# Mutating an antibody Fv against TnpV

The target was a TnpV protein from Eubacteriales, possibly a single domain of it. Its site was largely helical, mixing hydrophobic side chains with glutamates and lysines, and included the tyrosines at the end of the chain.

Target sequence: MEKYDENENLKKEYYDESNGLWYKLKGDYYYPMIAVPKQEKISLGKYGRARLNYIKQHKKYLYTELMMTGTLNQHLAEIDKTANQIVNEIVCEMARKENVPIHYDGKMNQLEWVGLMNNYKNCAKEIIYSESIYY

Starting Fv: VH: QVQLQQSGSELVRPGASVKLSCKASGYNFTVGLMHWVKQRPGQGLEWIGTIITVGGITYYDEKFKNKATLTVDTSSSTAFMQLSSLTSEDSAVYFCTRLVRDKDSPTPFLYWGQGTLVTVSA VL: QAVVTQESALTTSPGETVTLTCRSSTGAITYAHLLNWVQEKPDHFFTGLIGDMYNRRPGVPARFSGSLIGHKAALTITGAQTEDESVYFCALILFFNFVFGGGTKLTVL

Backbone model:
């Protein structure tokens, strides 16, 4: 009944009480409407997505403020940029200390080089998540 | 329980160097960081710098770039700060501090060492 | 570089409500800032009170609360006690850099 009016016609918009979202009819399908100010469109990396999930669950005042001011995607993009920069700095320093080239140069086994670089990156990610993203 | 245990008081002469320590327990030091802070009487708190244990990456306040050197020893869970070319202006209490999240809390809080008094005698 | 400003001193009486504020030179303080409140007790004893703007550290009396008021971070003591006489610092944390306020000396008479 929530999708239909008194005359059995599809409503252009309806509210779903089970999930708290408004839906808008576009063509033959209903799509959820997020009742928030317009946001700048950006592409999010993994750190931005992790940050989003964290603040939705654990920093609701921050999430609400960013949504209401239209600055959520800008915040997430800045987190993404800064996290990637710091991860790269840590990886480069770890490689330098172990005399591992930061770009594969063919002097060592390629699978071994990939394994070392992935290990450095995983160590750096653990710090970024614990000290930046999950704040 | 998070604890930051700092080394004891130092009495040093002008021009000398001193190395202060901060032993961490109650969290995983090997994937973390440590901040260092200076307090002179009547001067409030000054951030000196931060060290990231993985890779030994350091960030210093501009004022301390040529004064302080931060290092870590992950095998002993200890952070160090060396102060060089000491003057009377370096007489202060020095703290290690960091944000730590307990397993049952989503919010990190600042935990402080007890402080190390450095006195530079004229 | 950001400068963080606090009241230099405030005086209150037992049972009164007092609010300490923290302002950044670079603009409004918002919920996006990772802000902490720290109490200095006698003999340079520092303890964290509030983390991430509004979260009271376990064991801190319920009379302490953190908030955002008029683009400033605020520490409110509801029903001040004589043992609350201390210096209170705010710390603005941006990734791995700290900026401390000058501290507010609270006197409870």
């Amino acid at each position: 009944m929530e999708k239909y009016d008194e005359n059995e016609n599809l409503k252009k918009e309806y509210y779903d009480e089970s999930n708290g979202l408004w839906y808008k009819l576009k063509g033959d399908y209903y799509y959820p409407m997020i009742a928030v100010p317009k946001q700048e469109k950006i592409s999010l990396g993994k750190y931005g997505r992790a940050r989003l999930n964290y603040i939705k669950q654990h920093k609701k005042y921050l999430y609400t403020e960013l949504m209401m001011t239209g600055t959520l995607n800008q915040h997430l993009a800045e987190i993404d940029k800064t996290a990637n920069q710091i991860v790269n700095e840590i990886v480069c320093e770890m490689a330098r200390k172990e005399n591992v080239p930061i770009h594969y140069d063919g002097k060592m086994n390629q699978l071994e080089w990939v394994g070392l670089m992935n290990n450095y990156k995983n160590c750096a990610k653990e710090i970024i998540y614990s000290e930046s993203i999950y704040y | 329980q998070v604890q930051l245990q700092q080394s004891g008081s130092e009495l040093v002469r002008p021009g000398a160097s001193v190395k202060l320590s901060c032993k961490a327990s109650g969290y995983n030091f090997t994937v973390g960081l440590m901040h260092w802070v200076k307090q002179r009487p009547g001067q409030g708190l000054e951030w000196i710098g931060t060290i990231i244990t993985v890779g030994g990456i350091t960030y210093y306040d501009e004022k301390f770039k040529n004064k302080a050197t931060l290092t870590v020893d992950t095998s002993s869970s200890t952070a160090f700060m060396q102060l060089s070319s000491l003057t009377s202006e370096d007489s202060a209490v020095y703290f290690c501090t960091r944000l730590v999240r307990d397993k049952d809390s989503p919010t990190p809080f600042l935990y402080w060492g007890q402080g190390t008094l450095v006195t530079v005698s004229a | 570089q950001a400068v963080v400003t606090q009241e230099s001193a405030l005086t209150t009486s037992p049972g009164e409500t007092v609010t300490l504020t923290c302002r950044s030179s670079t603009g409004a303080i918002t919920y996006a800032h990772l802000l902490n409140w720290v109490q200095e007790k006698p003999d340079h004893f520092f303890t964290g009170l509030i983390g991430d703007m509004y979260n009271r550290r376990p064991g801190v009396p319920a009379r302490f609360s953190g908030s955002l008021i008029g683009h400033k971070a605020a520490l409110t003591i509801t029903g001040a006690q004589t043992e609350d006489e201390s210096v209170y610092f705010c710390a603005l944390i941006l990734f791995f850099n700290f900026v401390f306020g000058g501290g507010t000396k609270l006197t409870v008479l």

Binder residues are marked HC (heavy chain) or LC (light chain) and numbered sequentially along each chain, not by an antibody scheme. All structures and changes in binding were computed, not measured. Each design was made from the best one so far, called the reference, and compared with it.

## 1. HC Leu99 to Asn, LC Phe95 to Gly

HC Leu99 rested against target Tyr135, and LC Phe95 against target Ile79, Thr82, Ile86 and Ser132. Once Asn and Gly were in the sequence, predicted affinity was lower, and the starting Fv remained the reference.

No reliable pose emerged. Both mutations removed hydrophobic surface, a plausible cause, but their effects could not be separated.

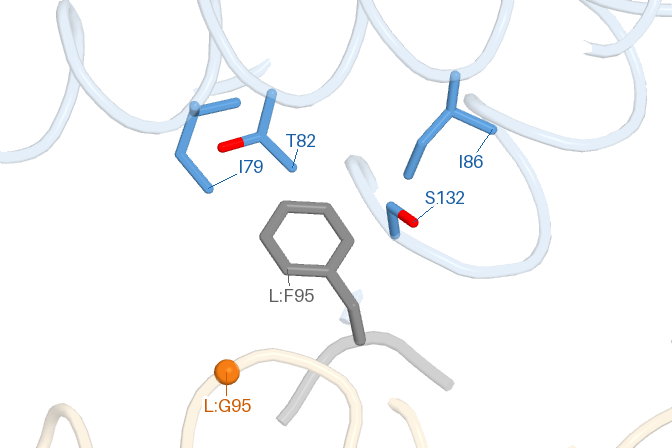
LC Phe95 to Gly on the reference pose, with the old side chain gray, the new residue orange, and target Ile79, Thr82, Ile86 and Ser132 blue. Here and below, any dashes link polar atoms that lie close in one sampled model; the text counts only contacts that most of the models share.

## 2. HC Gly32 to Asp, HC Thr53 to Pro, HC Ile57 to Thr, LC Ala32 to Pro

HC Ile57 lay against target Ile90 and Glu93, while HC Thr53 had no lasting contact. HC Gly32 grazed target Ile127 and Glu131, and LC Ala32 grazed target Leu62 and Glu65. These mutations were expected to weaken the complex and were dropped.

The binder could not be placed with confidence. The prolines may have strained their loops, or the Asp may have repelled target Glu131.

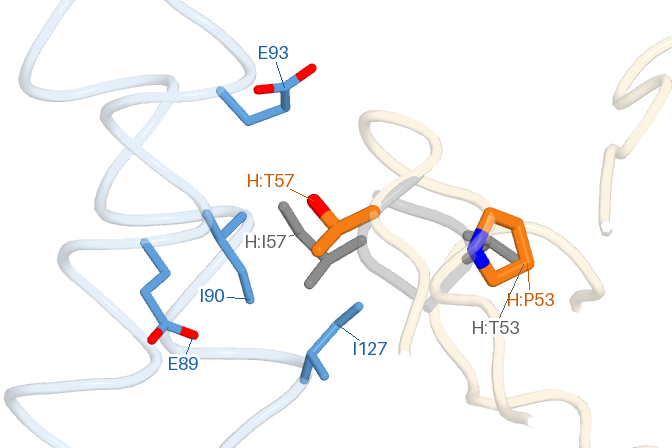
HC Ile57 to Thr and HC Thr53 to Pro on the reference pose, with target Glu89, Ile90, Glu93 and Ile127.

## 3. HC Gly56 to Tyr, HC Arg98 to Pro, HC Arg101 to Thr, HC Pro108 to Leu

HC Gly56 brushed target Lys97, and HC Arg98 formed a salt bridge with target Glu131. HC Arg101 hydrogen-bonded to the backbone of target Tyr134 and leaned on both it and target Tyr135, which HC Pro108 also touched. With these mutations, the modeled binder appeared to bind far less tightly, so the reference stood.

There was no dependable pose. Proline could not keep the salt bridge, and the mutations in CDR-H3 may also have reshaped that loop.

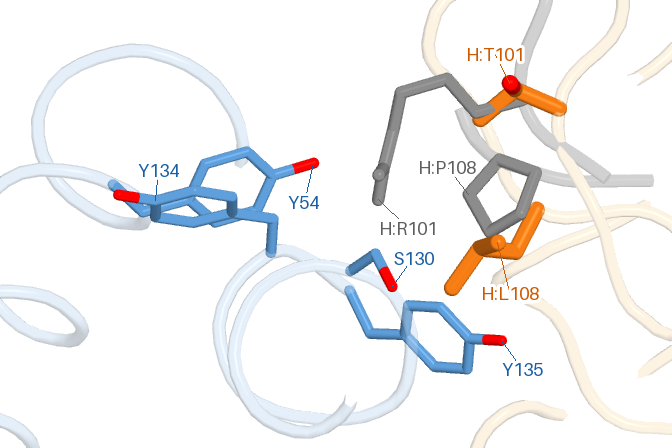
HC Arg101 to Thr and HC Pro108 to Leu on the reference pose, with target Tyr54, Ser130, Tyr134 and Tyr135.

## 4. HC Ile52 to Leu, LC Phe96 to Tyr

HC Ile52 contacted target Ile90 and Ile127, and LC Phe96 contacted target Ile86. When Leu and Tyr were modeled there, they appeared to impair binding, and neither was kept.

The pose was uncertain. Though both mutations were conservative, altered branching or an added hydroxyl may have fitted poorly against the target's isoleucines.

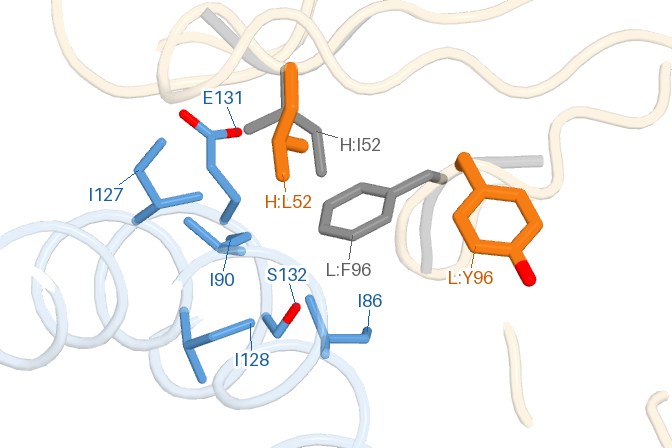
HC Ile52 to Leu and LC Phe96 to Tyr on the reference pose, with target Ile86, Ile90, Ile127 and Ile128.

## 5. HC Gly32 to Tyr, HC Val54 to Ala

HC Gly32 only just reached target Ile127 and Glu131, whereas HC Val54 sat on target Ile90, Met94 and Ile127. Once both mutations were made, the binder was predicted to grip more loosely than the reference, which was retained.

No clear binding mode was found. Tyr may have crowded the interface, or Ala may have covered too little of the hydrophobic patch.

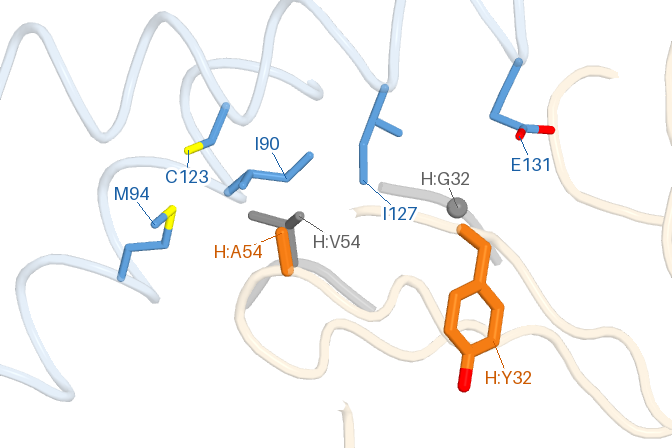
HC Val54 to Ala and HC Gly32 to Tyr on the reference pose, with target Ile90, Met94, Ile127 and Glu131.

## 6. HC Ile57 to Val

HC Ile57, in CDR-H2, touched target Ile90 and Glu93. Once Val was in the sequence, computed affinity was higher, and this design became the reference.

Val touched the same residues, so the contacts did not explain the gain. A shorter side chain that stayed nonpolar may have fitted more easily against the helix.

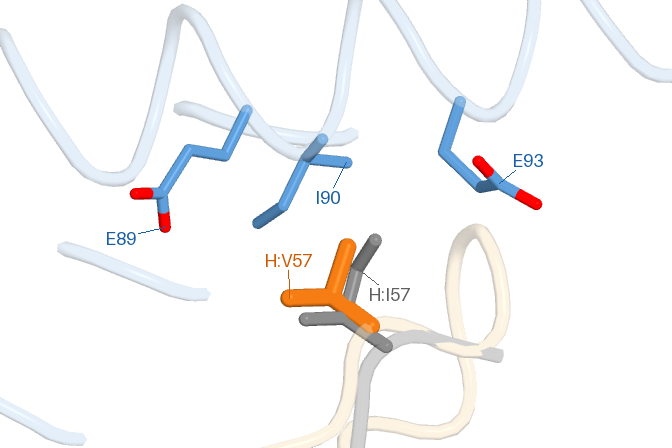
HC Ile57 to Val, with target Glu89, Ile90 and Glu93.

## 7. HC Val31 to Ala, HC Val57 to Ile

HC Val31 lay against target Glu126 and Ile127, and HC Val57 against target Ile90 and Glu93. The pair of mutations was expected to weaken the complex and was discarded.

HC Ala31 merely skimmed target Ile127 and Glu131, while HC Ile57 kept the valine's partners. Undoing design 6 probably cost something, and lost packing in CDR-H1 may have added to it.

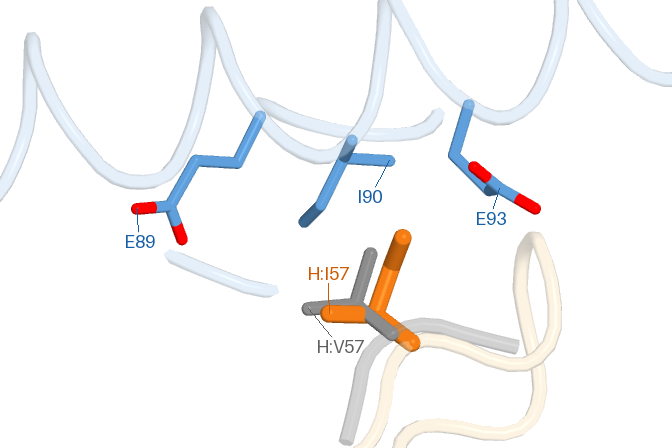
HC Val57 to Ile, with target Glu89, Ile90 and Glu93.

## 8. HC Val31 to Lys, LC Tyr54 to Leu

HC Val31 touched target Glu126 and Ile127, and LC Tyr54, in CDR-L2, touched target Tyr61. With Lys and Leu, the modeled binder appeared to bind more tightly, and both were carried forward.

HC Lys31 lay along target Glu126 and formed a salt bridge with it. LC Leu54 still met target Tyr61, though HC Leu99 lost contact with target Tyr135. The new charge pair was a likely contributor, but neither mutation was tested alone.

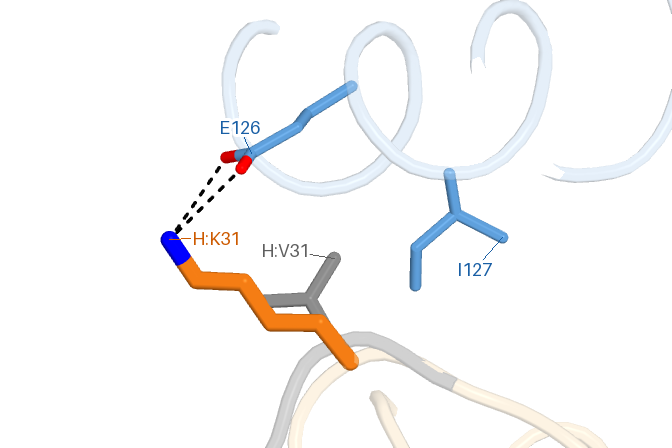
HC Val31 to Lys, with target Glu126 and Ile127.

## 9. HC Gly55 to Gln, HC Tyr59 to Gln, LC Tyr31 to Trp, LC Phe95 to Val

The HC Gly55 backbone hydrogen-bonded to target Lys97, and HC Tyr59 to target Glu89. LC Tyr31 sat against target Tyr61, Leu62 and Glu65, with a backbone hydrogen bond to the last. LC Phe95 covered target Ile79, Thr82, Ile86 and Ser132. Modeled together, the mutations appeared to impair binding severely, and none was kept.

No trustworthy pose resulted. Resizing several well-packed aromatic residues at once probably spoiled the fit.

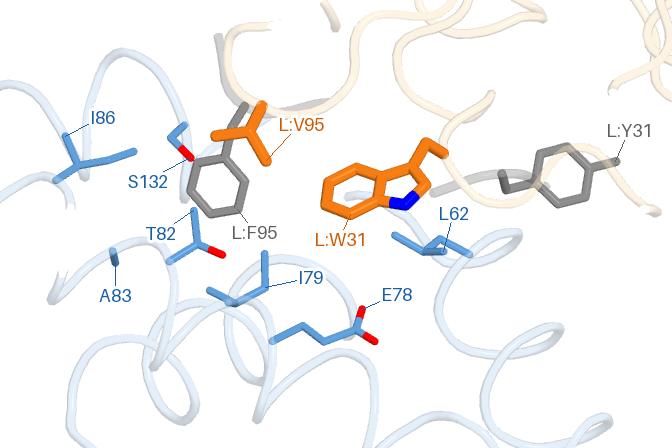
LC Tyr31 to Trp and LC Phe95 to Val on the reference pose, with target Leu62, Ile79, Thr82 and Ile86.

## 10. LC Phe96 to Pro

LC Phe96, in CDR-L3, rested on target Ile86. Once it became Pro, the binder was predicted to grip about as tightly as the reference, which kept Phe.

Pro still touched target Ile86. LC Phe95 traded target Ile79 and Thr82 for Glu131, and HC Arg101 lost target Tyr135. The position seemed to tolerate a smaller nonpolar ring, with some rearrangement.

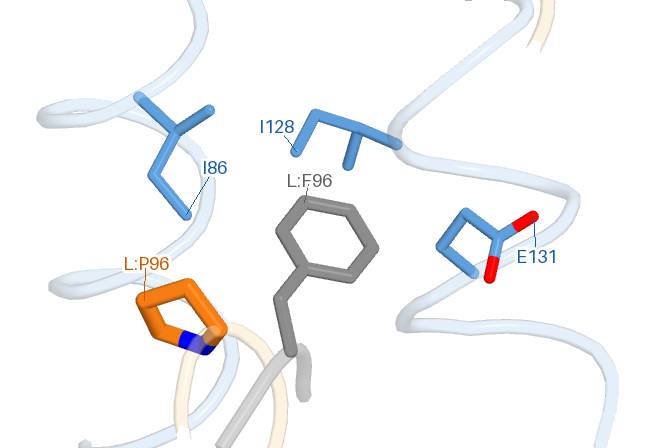
LC Phe96 to Pro, with target Ile86, Ile128 and Glu131.

## 11. HC Leu110 to Phe, LC Leu35 to Val

Neither HC Leu110 in CDR-H3 nor LC Leu35 in CDR-L1 touched the target consistently. Once Phe and Val were in the sequence, predicted affinity was higher, making this the reference.

The new residues also lacked lasting target contacts. Elsewhere, HC Val54 regained target Ile90 and HC Leu99 regained target Tyr135, which HC Arg101 lost. The benefit was presumably indirect, perhaps through packing that positioned the loops.

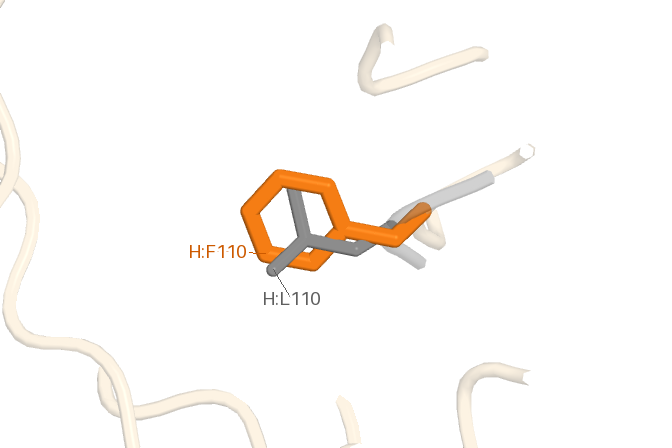
HC Leu110 to Phe, with no target residue near enough to draw.

## 12. HC Gly55 to Ala, HC Arg101 to Lys

The HC Gly55 backbone hydrogen-bonded to target Lys97, and HC Arg101 to the backbone of target Tyr134. The mutations were expected to leave the strength of the complex about unchanged, and the reference stayed.

HC Ala55 kept its hydrogen bond and added packing against target Ile90 and Glu93. HC Lys101 bonded to target Tyr54 instead of Tyr134. HC Ile52 picked up target Ile127, and HC Val54 exchanged target Ile90 for Cys123. Gains and losses may have canceled.

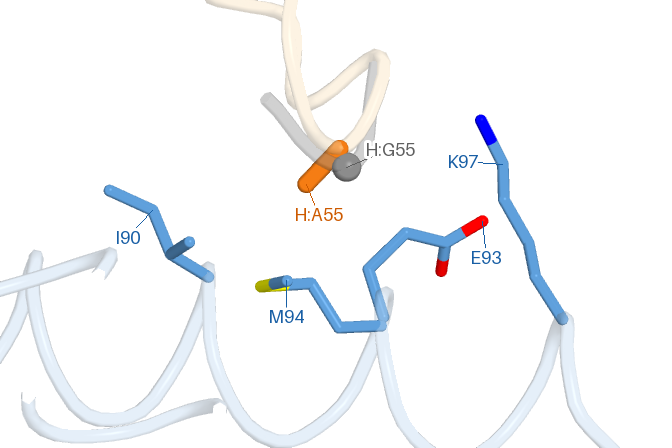
HC Gly55 to Ala, with the old binder laid onto the new pose beside target Ile90, Glu93, Met94 and Lys97.

## 13. HC Val54 to Ile, HC Gly55 to Ala, HC Arg101 to Lys, HC Thr107 to Ala

HC Val54 sat on target Ile90, Met94 and Ile127, and HC Thr107 brushed target Tyr135. HC Gly55 and HC Arg101 hydrogen-bonded to target Lys97 and Tyr134, respectively. With these mutations, the modeled binder appeared to bind more tightly and became the reference.

HC Ile54 contacted target Met94, Cys123 and Ile127, while HC Ala55 covered target Ile90 and Glu93 and kept its hydrogen bond. HC Lys101 lay against target Tyr135, to which HC Leu99 gained a backbone hydrogen bond. HC Ile52 picked up target Ile127, and HC Ala107 had no stable contact. Since the pair in design 12 was neutral, the gain probably required HC Ile54, HC Ala107 or both. Fuller coverage of the hydrophobic patch was one plausible reason.

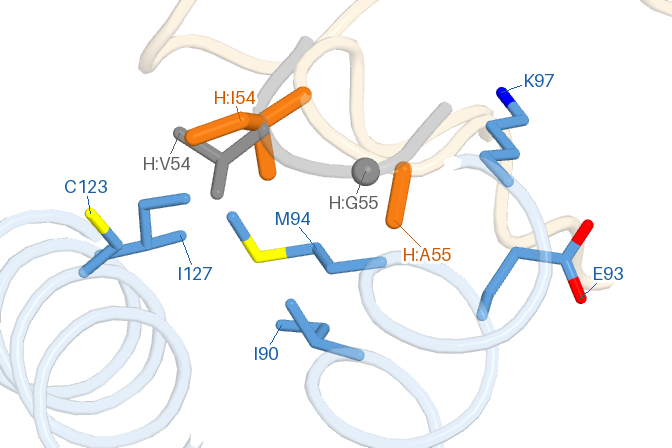
HC Val54 to Ile and HC Gly55 to Ala, with target Ile90, Glu93, Met94, Lys97, Cys123 and Ile127.

## 14. LC Met53 to Thr

LC Met53, in CDR-L2, had no persistent target contact. When Thr was modeled there, it appeared to leave binding essentially unaffected, and Met was retained.

Thr did not engage the target either, which probably explained the tolerance.

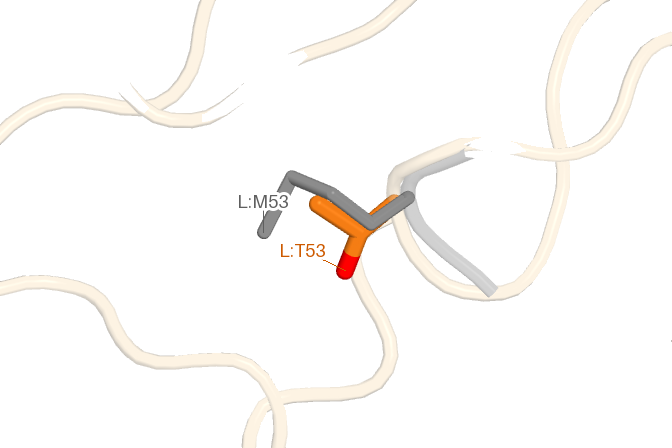
LC Met53 to Thr, with no target residue near enough to draw.

## Overall best design

Design 13 was the best, with a confidently modeled interface and far better predicted binding than the starting Fv. Its new HC residues were Lys31, Ile54, Ala55, Val57, Lys101, Ala107 and Phe110, and its new LC residues were Val35 and Leu54.

Final Fv: VH: QVQLQQSGSELVRPGASVKLSCKASGYNFTKGLMHWVKQRPGQGLEWIGTIITIAGVTYYDEKFKNKATLTVDTSSSTAFMQLSSLTSEDSAVYFCTRLVKDKDSPAPFFYWGQGTLVTVSA VL: QAVVTQESALTTSPGETVTLTCRSSTGAITYAHLVNWVQEKPDHFFTGLIGDMLNRRPGVPARFSGSLIGHKAALTITGAQTEDESVYFCALILFFNFVFGGGTKLTVL

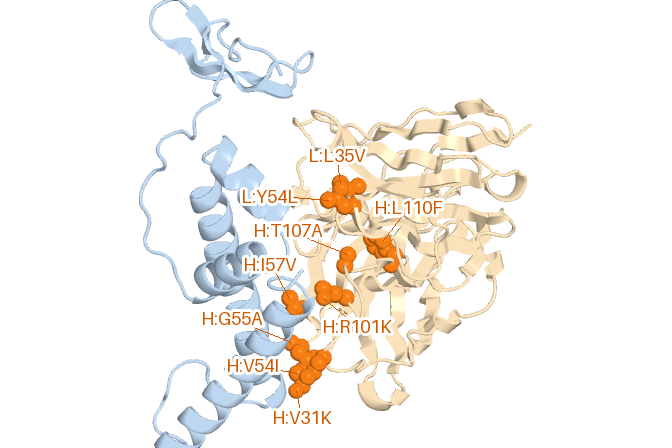
The whole final complex, with the target pale blue, the binder pale orange and side chains that differ from the start as orange spheres.

## What the predictions favored

The predictions favored compact nonpolar side chains at HC 52, 54, 55 and 57, over the patch around target Ile90, Met94 and Ile127. Fit mattered, as Val outperformed Ile at HC 57. Around this patch, HC Lys31, HC Arg98 and LC Asp52 complemented the charges of target Glu126, Glu131 and Lys59, and HC Tyr59 hydrogen-bonded to target Glu89.

HC Leu99, HC Lys101, HC Pro108 and LC Leu34 surrounded target Tyr135. Aromatic LC Tyr31 and LC Phe95 covered the helical surfaces around target Leu62 and Ile79, while LC 96 accepted Phe or Pro. The combination of HC Phe110 and LC Val35 was favored without steady target contact.

Disfavored designs shrank hydrophobic contact residues such as HC 54 and LC 95, replaced HC Gly32 with Asp or Tyr, or put Pro in place of HC Arg98. Each of these came with other mutations, so they marked risks to avoid rather than isolated causes.